Side-chain substitutions in a minibinder against a MarR-type protein

This site on an HTH marR-type domain-containing protein posed a mixed chemical problem. Its largely helical surface set aliphatic and aromatic side chains among acidic and basic ones, so a partner had to cover nonpolar groups without stranding charges away from water. The binder was a helical miniprotein of 81 residues. All structures and outcomes described here were computed, and none was measured.

Target sequence: MDVTERRITRIARGVGIFTHQIMRRMGIGPSELDVLLYVRWHPGTTMTELCRRLEIDKGAAARQLASLQAKGYLRREPNPADGRSQLLFATEKGDALRSSKQHLEELFYEWLLEPLSEEEQKELARLLEIVERRCWEERQADFPHVRERFLEEEKRHAEQEPQPEKKGGE

Starting binder sequence: MTLEEFFEKLVEKNKGFIEIAVENNDELSEAQILKLFLHLVFDTMEKEGKKLSPKELEELERMFFDHVRKLQKEKAERKSS

A model of the two together, with the target as the first chain:
């Protein structure tokens, strides 16, 4: 008997719908976010170095940098060491951007848990950690216990069903 | 907080996510590992209120690469036994 009534599954699906909608509406694709985060990590980098580290082609990088600049997330400066290249920097807007899927999920869970007391939130977190660890361990071992239960249930079901023998069925 | 302590917190808070990424891929490229690191580190820096020097940032990146490569080696050894 599943006392959770599949609530963990249903909540995870709702959170996924939210994060997908927000990421689409922010106007920043996953590849653009990778580029912005790299520039935040390496202020003053060049397009050549960025392409090398992220393994993206220069045409795609040029389009993503232009898009990020047009949206106000990054800026360029002349490179005093090499006039044919530009130095890349995130703006204040780019430094403030928190569009990771993880961040959106955490925001949603924080809101979901607001009706609970601090003690209830801590107890829920404790219980979820126990269940999550057990799930992770089961997955790492390729589901030996859950597979066994499924196979035993299939065996019991097959033994209880009468199976009329079909002969000459062409 | 030391760099090692910061790294341990980054890895522990994101343990499941890192391990899923390693398990779901036969081999992660350096670019894939870097992208994973970038998404995790900025979140951790903000939550801990920690500012890191450029030298510390490079060392943290190296520690993360080594950690992911260790997990990949452990996965390969499990599959070959």
């Amino acid at each position: 008997m599943d006392v959770t009534e599949r609530r963990i599954t249903r909540i995870a699906r709702g959170v996924g719908i939210f994060t997908h909608q927000i990421m689409r509406r922010m106007g920043i694709g996953p590849s653009e976010l990778d580029v912005l985060l790299y520039v935040r990590w390496h202020p003053g980098t060049t397009m050549t170095e960025l392409c090398r580290r992220l393994e993206i082609d220069k045409g795609a990088a040029a389009r993503q940098l232009a898009s990020l600049q047009a949206k106000g997330y990054l800026r360029r400066e002349p490179n005093p060491a090499d006039g044919r290249s530009q130095l890349l920097f995130a703006t204040e807007k780019g430094d403030a951007l928190r569009s990771s899927k993880q961040h959106l999920e955490e925001l949603f869970y924080e809101w979901l848990l607001e009706p609970l007391s601090e003690e209830e939130q801590k107890e829920l977190a404790r219980l979820l950690e126990i269940v999550e660890r057990r799930c992770w361990e089961e997955r790492q071992a390729d589901f030996p216990h859950v597979r066994e239960r499924f196979l035993e249930e299939e065996k019991r079901h097959a033994e209880q069903e009468p199976q009329p023998e079909k002969k000459g069925g062409e | 907080m030391t760099l090692e302590e910061f790294f341990e917190k980054l890895v522990e808070k994101n343990k499941g996510f890192i391990e899923i990424a390693v398990e779901n891929n036969d081999e992660l490229s350096e670019a894939q590992i870097l992208k994973l690191f970038l998404h995790l580190v900025f979140d951790t820096m903000e939550k801990e209120g920690k500012k890191l020097s450029p030298k510390e940032l490079e060392e943290l990146e190296r520690m993360f690469f080594d950690h992911v490569r260790k997990l990949q080696k452990e996965k390969a050894e499990r599959k070959s036994s």

The first mutant carried Ile20→Glu in helix 1 of the binder, where the isoleucine had made no lasting contact with the target. It was predicted to bind more tightly than the start and became the running best, so Glu20 was carried forward. The new carboxylate formed a salt bridge with target Arg139, suggesting that an acid suited this basic neighbour better than a hydrocarbon did.

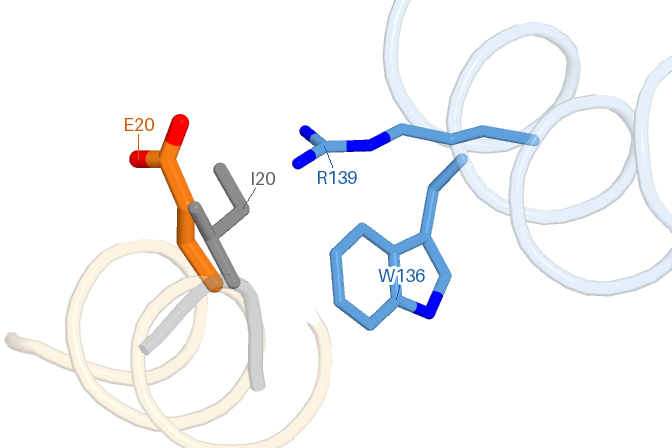
Ile20→Glu is shown with target Trp136 and Arg139, with the old side chain in gray, the new one in orange and target residues in blue. These views use one predicted model apiece and draw its polar contacts as dashes; a bond that most other predictions lack is treated as absent in the text.

In binder helix 2, Leu34→Glu replaced a side chain that lay against target Tyr38, Arg53 and Leu54. This mutant scored far below the running best and was dropped. It could not be placed reliably on the target. Despite the nearby arginine, the position probably called for a nonpolar group, since a carboxylate would have to shed water to sit against the tyrosine and leucine.

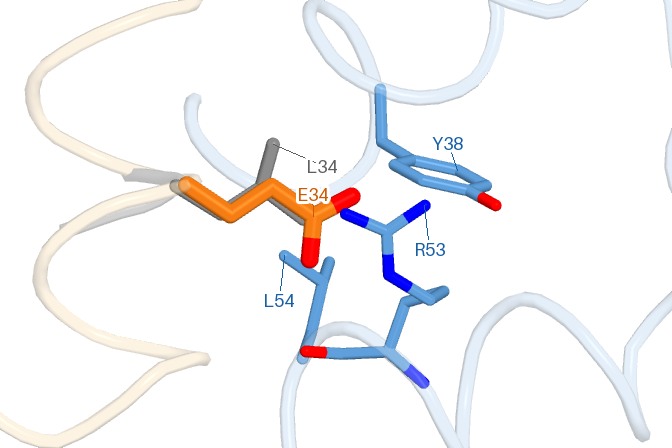
Leu34→Glu is overlaid on the earlier design's pose, beside target Tyr38, Arg53 and Leu54.

Glu61→Trp altered a residue in binder helix 3 that hydrogen-bonded to target Trp41 and formed a salt bridge with target Arg53. Predicted affinity was essentially unchanged, and the substitution was not kept. The new indole rested on Trp41, which also gained packing from binder Leu34 and Glu58 and a hydrogen bond from the backbone of binder Pro54, while losing binder Val41. The added contacts may have roughly paid for the lost polar ones.

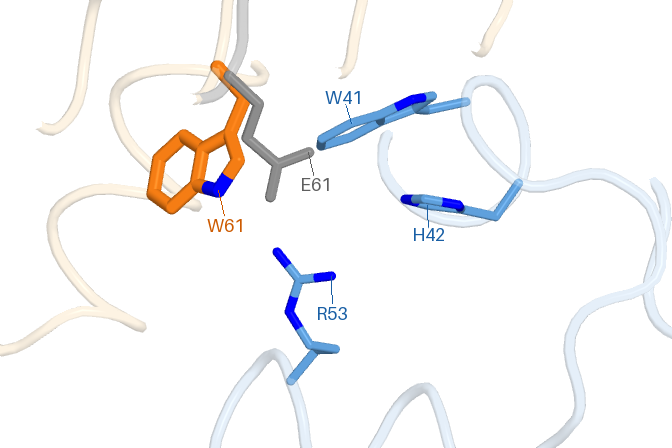
Glu61→Trp is shown with target Trp41, His42 and Arg53.

Phe42→Val, in binder helix 2, exchanged a ring that spanned target Leu37, Arg40 and Trp41. The modelled interface deteriorated, so phenylalanine stayed. Valine still reached Leu37 and Trp41 but not Arg40, and Trp41 lost its packing with binder Phe37 and its hydrogen bond with binder Glu61. The smaller side chain probably left this patch underfilled and loosened its neighbours.

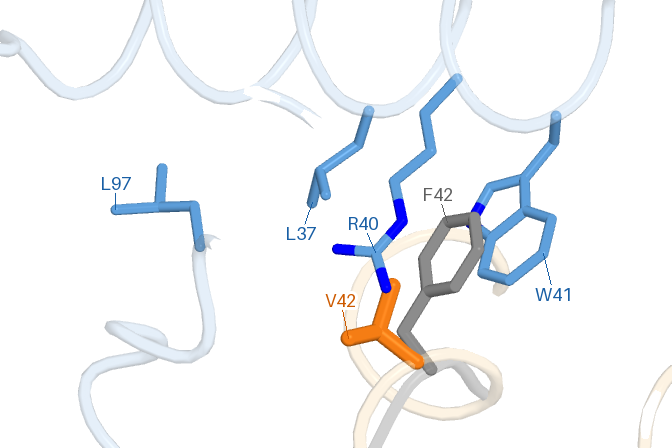
Phe42→Val is shown among target Leu37, Arg40, Trp41 and Leu97.

Phe65→Val made the same exchange in binder helix 3, where the ring only grazed target Arg53. The mutant scored level with the running best and was set aside. Val65 had no persistent target contact, and the salt bridge between binder Glu20 and target Arg139 disappeared. The ring apparently contributed little, and the result cautioned against crediting the earlier gain to that bridge alone.

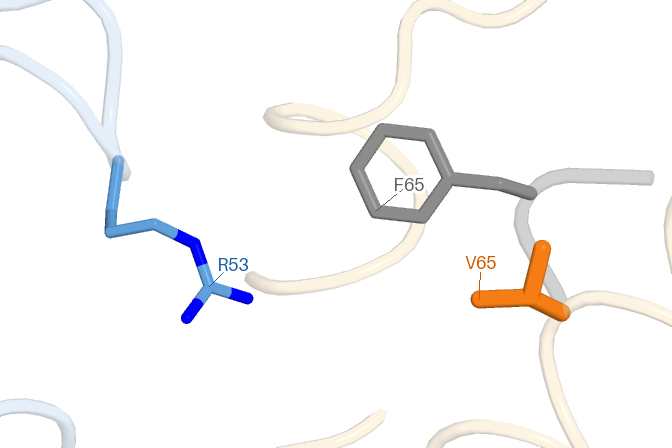
Phe65→Val is shown beside target Arg53.

With Glu61→Val, a small branched residue replaced the binder glutamate that bonded to target Trp41 and Arg53. This was expected to reduce affinity sharply and was rejected. No dependable arrangement of the complex emerged. Losing the polar contacts seemed an insufficient explanation, because tryptophan had also given them up. Valine branches at its β-carbon and is a poor helix former, so it may have disturbed helix 3 while offering little packing in return.

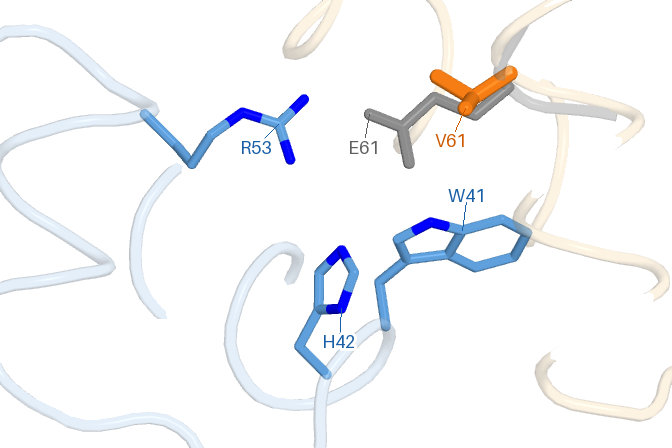
Glu61→Val is overlaid on the earlier design's pose, with target Trp41, His42 and Arg53.

Leu38→Ile swapped one isomer for another in the middle of binder helix 2, where the leucine nestled against target Leu37, Tyr38 and Trp41. The mutant was predicted to bind much more weakly, and leucine was retained. Isoleucine touched the same residues, but the binder shifted on the target. Binder Leu34 and Glu61 now leaned on Trp41, which lost the Val41 contact and the Glu61 hydrogen bond, and the Glu20 salt bridge also broke. Moving the branch closer to the backbone probably spoiled a close steric fit.

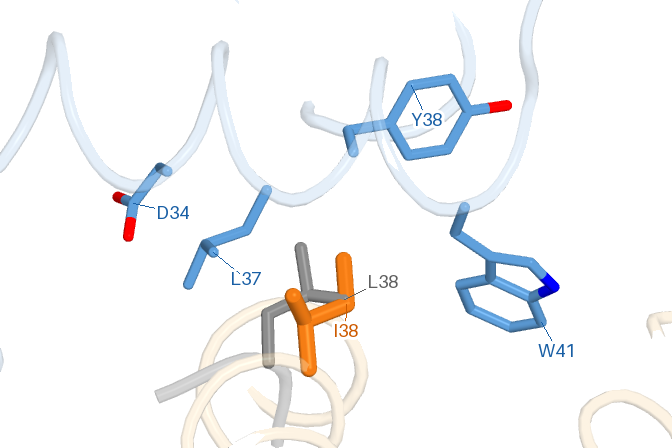
Leu38→Ile is shown with target Asp34, Leu37, Tyr38 and Trp41.

Further along that helix, Leu40→Phe enlarged a side chain that just brushed target Gln102. The modelled interface neither improved nor deteriorated appreciably, and the running best stood. Phenylalanine made the same glancing contact, so its extra surface presumably went unused.

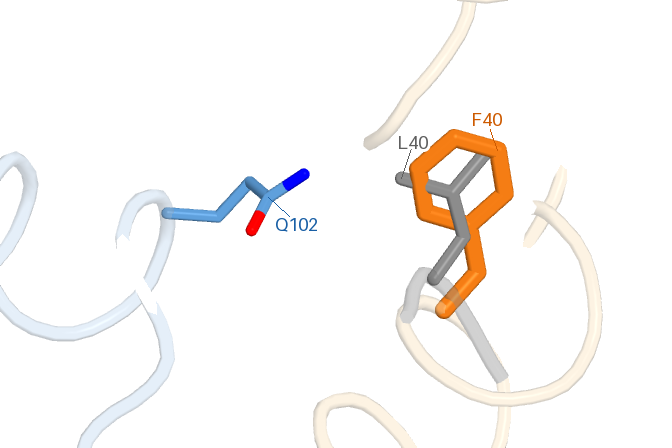
Leu40→Phe is shown beside target Gln102.

Val41→Thr put a hydroxyl in place of a methyl on the binder valine that rested against target Trp41. There was little change in predicted affinity, and valine was kept. Threonine hardly met the indole, and a hydrogen bond between binder Asn14 and target Gln102 was lost. The valine seemed to supply only a minor part of the packing around the tryptophan.

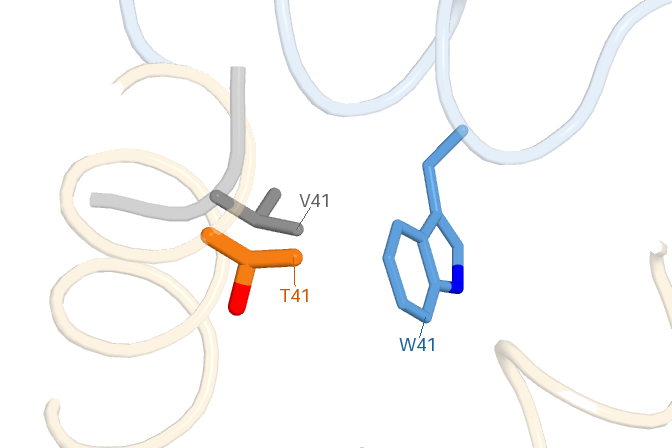
Val41→Thr in the binder is shown beside Trp41 of the target.

Leu34→Tyr introduced an aromatic ring where the binder leucine met target Tyr38, Arg53 and Leu54. It was predicted to destabilize the complex severely and went no further. Yet tyrosine kept those partners and hydrogen-bonded to target His42. Binder Lys35 also gained a hydrogen bond to the backbone of target Leu54, and binder Glu46 a salt bridge to target Arg40, although binder Glu61 lost its bond to Trp41. These contacts did not explain so large a penalty. Taken with the glutamate mutant, the result suggested a need for a nonpolar side chain of about leucine's size.

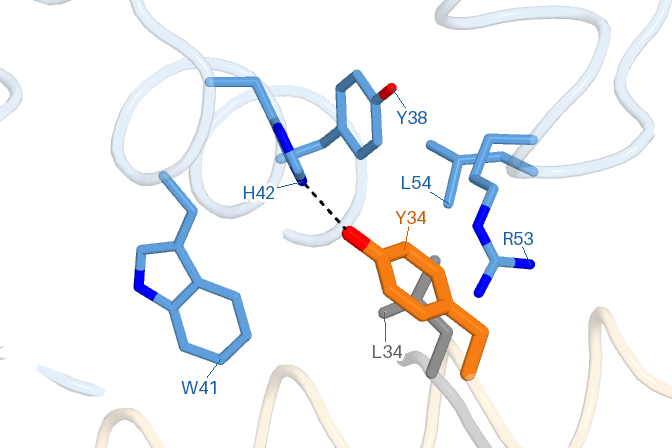
Leu34→Tyr is shown among target Tyr38, Trp41, His42, Arg53 and Leu54.

Phe42→His placed a smaller, polar ring at the binder position covering target Leu37, Arg40 and Trp41. This mutant scored below the running best and was discarded. Histidine kept Leu37 but left Arg40 and Trp41, instead touching target Arg98 and hydrogen-bonding to the backbone of target Leu97. As with valine here, Trp41 lost its packing with binder Phe37 and its bond with binder Glu61. Both results implied that a large nonpolar ring helped organize the contacts around the tryptophan.

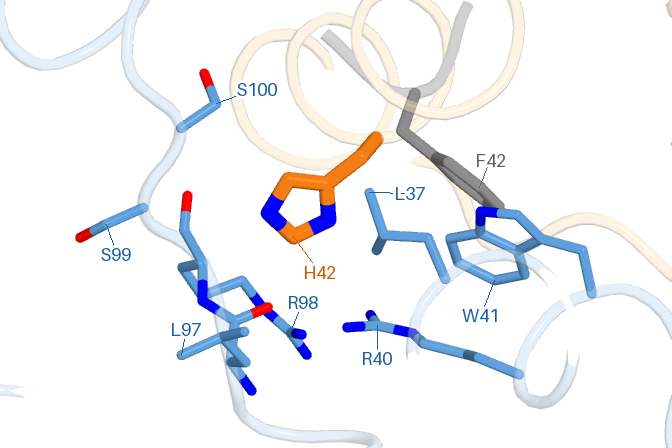
Phe42→His is shown with target residues including Leu37, Arg40, Trp41, Leu97 and Arg98.

In binder helix 3, Leu57→Lys changed another side chain lying against target Trp41. The modelled interface improved, and this mutant, carrying both Glu20 and Lys57, became the running best. Lysine preserved the packing and added a hydrogen bond to the Trp41 backbone. Binder Leu52 and Leu60 also closed onto the tryptophan and binder Glu61 bonded to target His42, while binder Glu23 lost contact with target Gln140. Lysine probably suited the spot because its methylenes could stand in for leucine while its amine reached a backbone carbonyl.

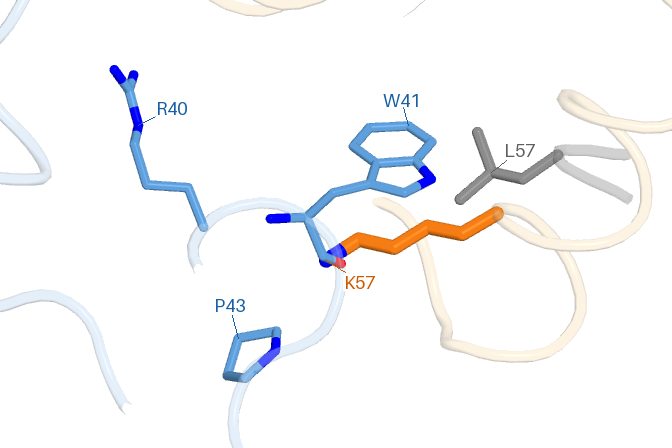
Leu57→Lys is shown with target Arg40, Trp41 and Pro43.

Ala31→Leu lengthened a residue near the start of binder helix 2 whose methyl sat against target Leu54 and Glu55. Much weaker binding was predicted than for the running best, so alanine remained. Leucine touched the same residues, but the binder was displaced: its Leu34 and Lys35 came off target Leu54, and its Glu23 came off target Trp136. There was probably no room for the extra bulk where the two proteins approached so closely.

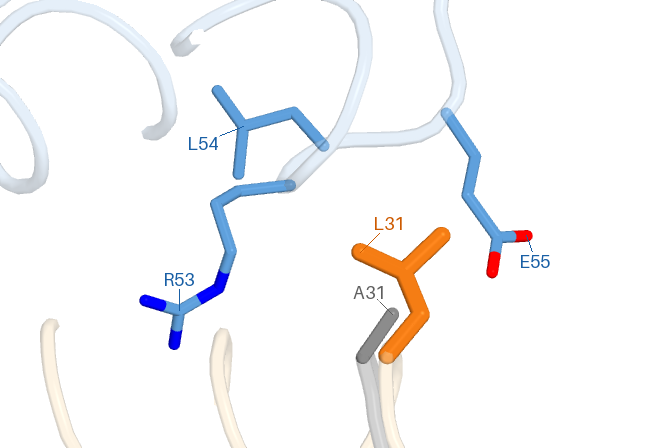
Ala31→Leu is shown with target Arg53, Leu54 and Glu55, with the old binder overlaid on the new pose.

Glu61→Ala trimmed the binder glutamate, which by then hydrogen-bonded to target Trp41 and His42 and paired with target Arg53. The mutant scored about the same as the running best and was not adopted. Alanine made no stable target contact, so those polar interactions apparently brought little net benefit, at least with Lys57 present. Because alanine favors helices, this also fitted the idea that valine's branching had been the trouble here.

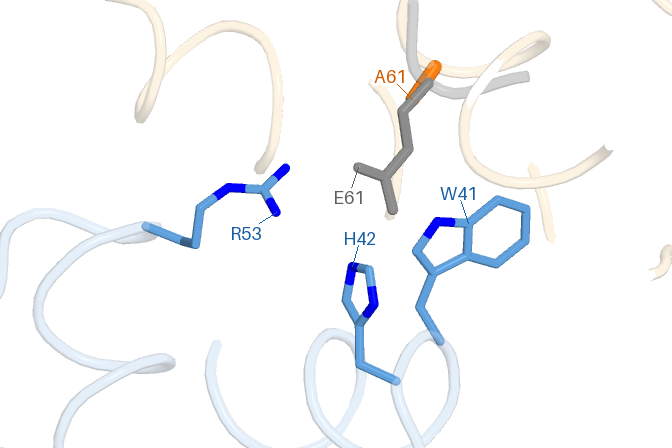
Glu61→Ala is shown with target Trp41, His42 and Arg53.

Asp43→Asn neutralized a carboxylate in binder helix 2 that lay near the like charge of target Glu106. The substitution was expected to leave affinity much as it was, and was not carried forward. Asparagine hydrogen-bonded to target Ser100 and Gln102 and packed against Gln102 and His103. Binder Glu20 gained contact with target Trp136, and binder Glu46 a salt bridge with target Arg40. However, binder Lys13 lost its salt bridge to Glu106 and binder Met45 left Trp41, so gains and losses may have cancelled.

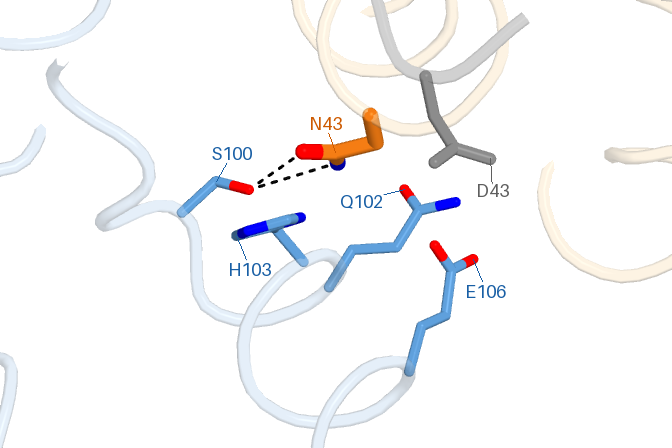
Asp43→Asn is shown with target Ser100, Gln102, His103 and Glu106, with the old binder overlaid on the new pose.

The best design overall combined Ile20→Glu and Leu57→Lys. It scored far above the start, and its interface was predicted with confidence.

Final binder sequence: MTLEEFFEKLVEKNKGFIEEAVENNDELSEAQILKLFLHLVFDTMEKEGKKLSPKEKEELERMFFDHVRKLQKEKAERKSS

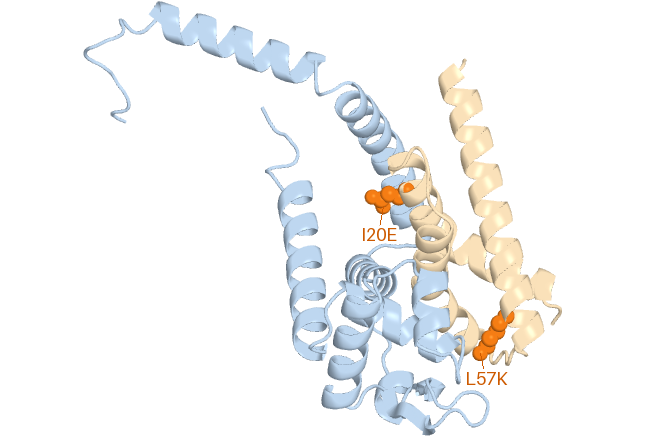
The final complex is shown with the target in pale blue, the binder in pale orange and the substituted side chains, Glu20 and Lys57, as orange spheres.

For this target, the predictions favored a binder whose helix 2 laid a closely fitted nonpolar face across target Leu37, Tyr38, Trp41 and Leu54. That meant a small residue at binder position 31, leucine at 34 and 38, and a large nonpolar ring at 42. Around this core they favored lysine at 57, able both to pack against target Trp41 and to bond to its backbone, and glutamate at 20, although its salt bridge to target Arg139 was not a steady feature of the final model. Binder positions 40, 41, 43 and 65 tolerated the substitutions tried, and 61 accepted tryptophan or alanine. The changes to avoid were bulk at 31, an acid or a bulky ring at 34, β-branching at 38 or 61, and a smaller or more polar residue at 42, even where the replacement offered new hydrogen bonds.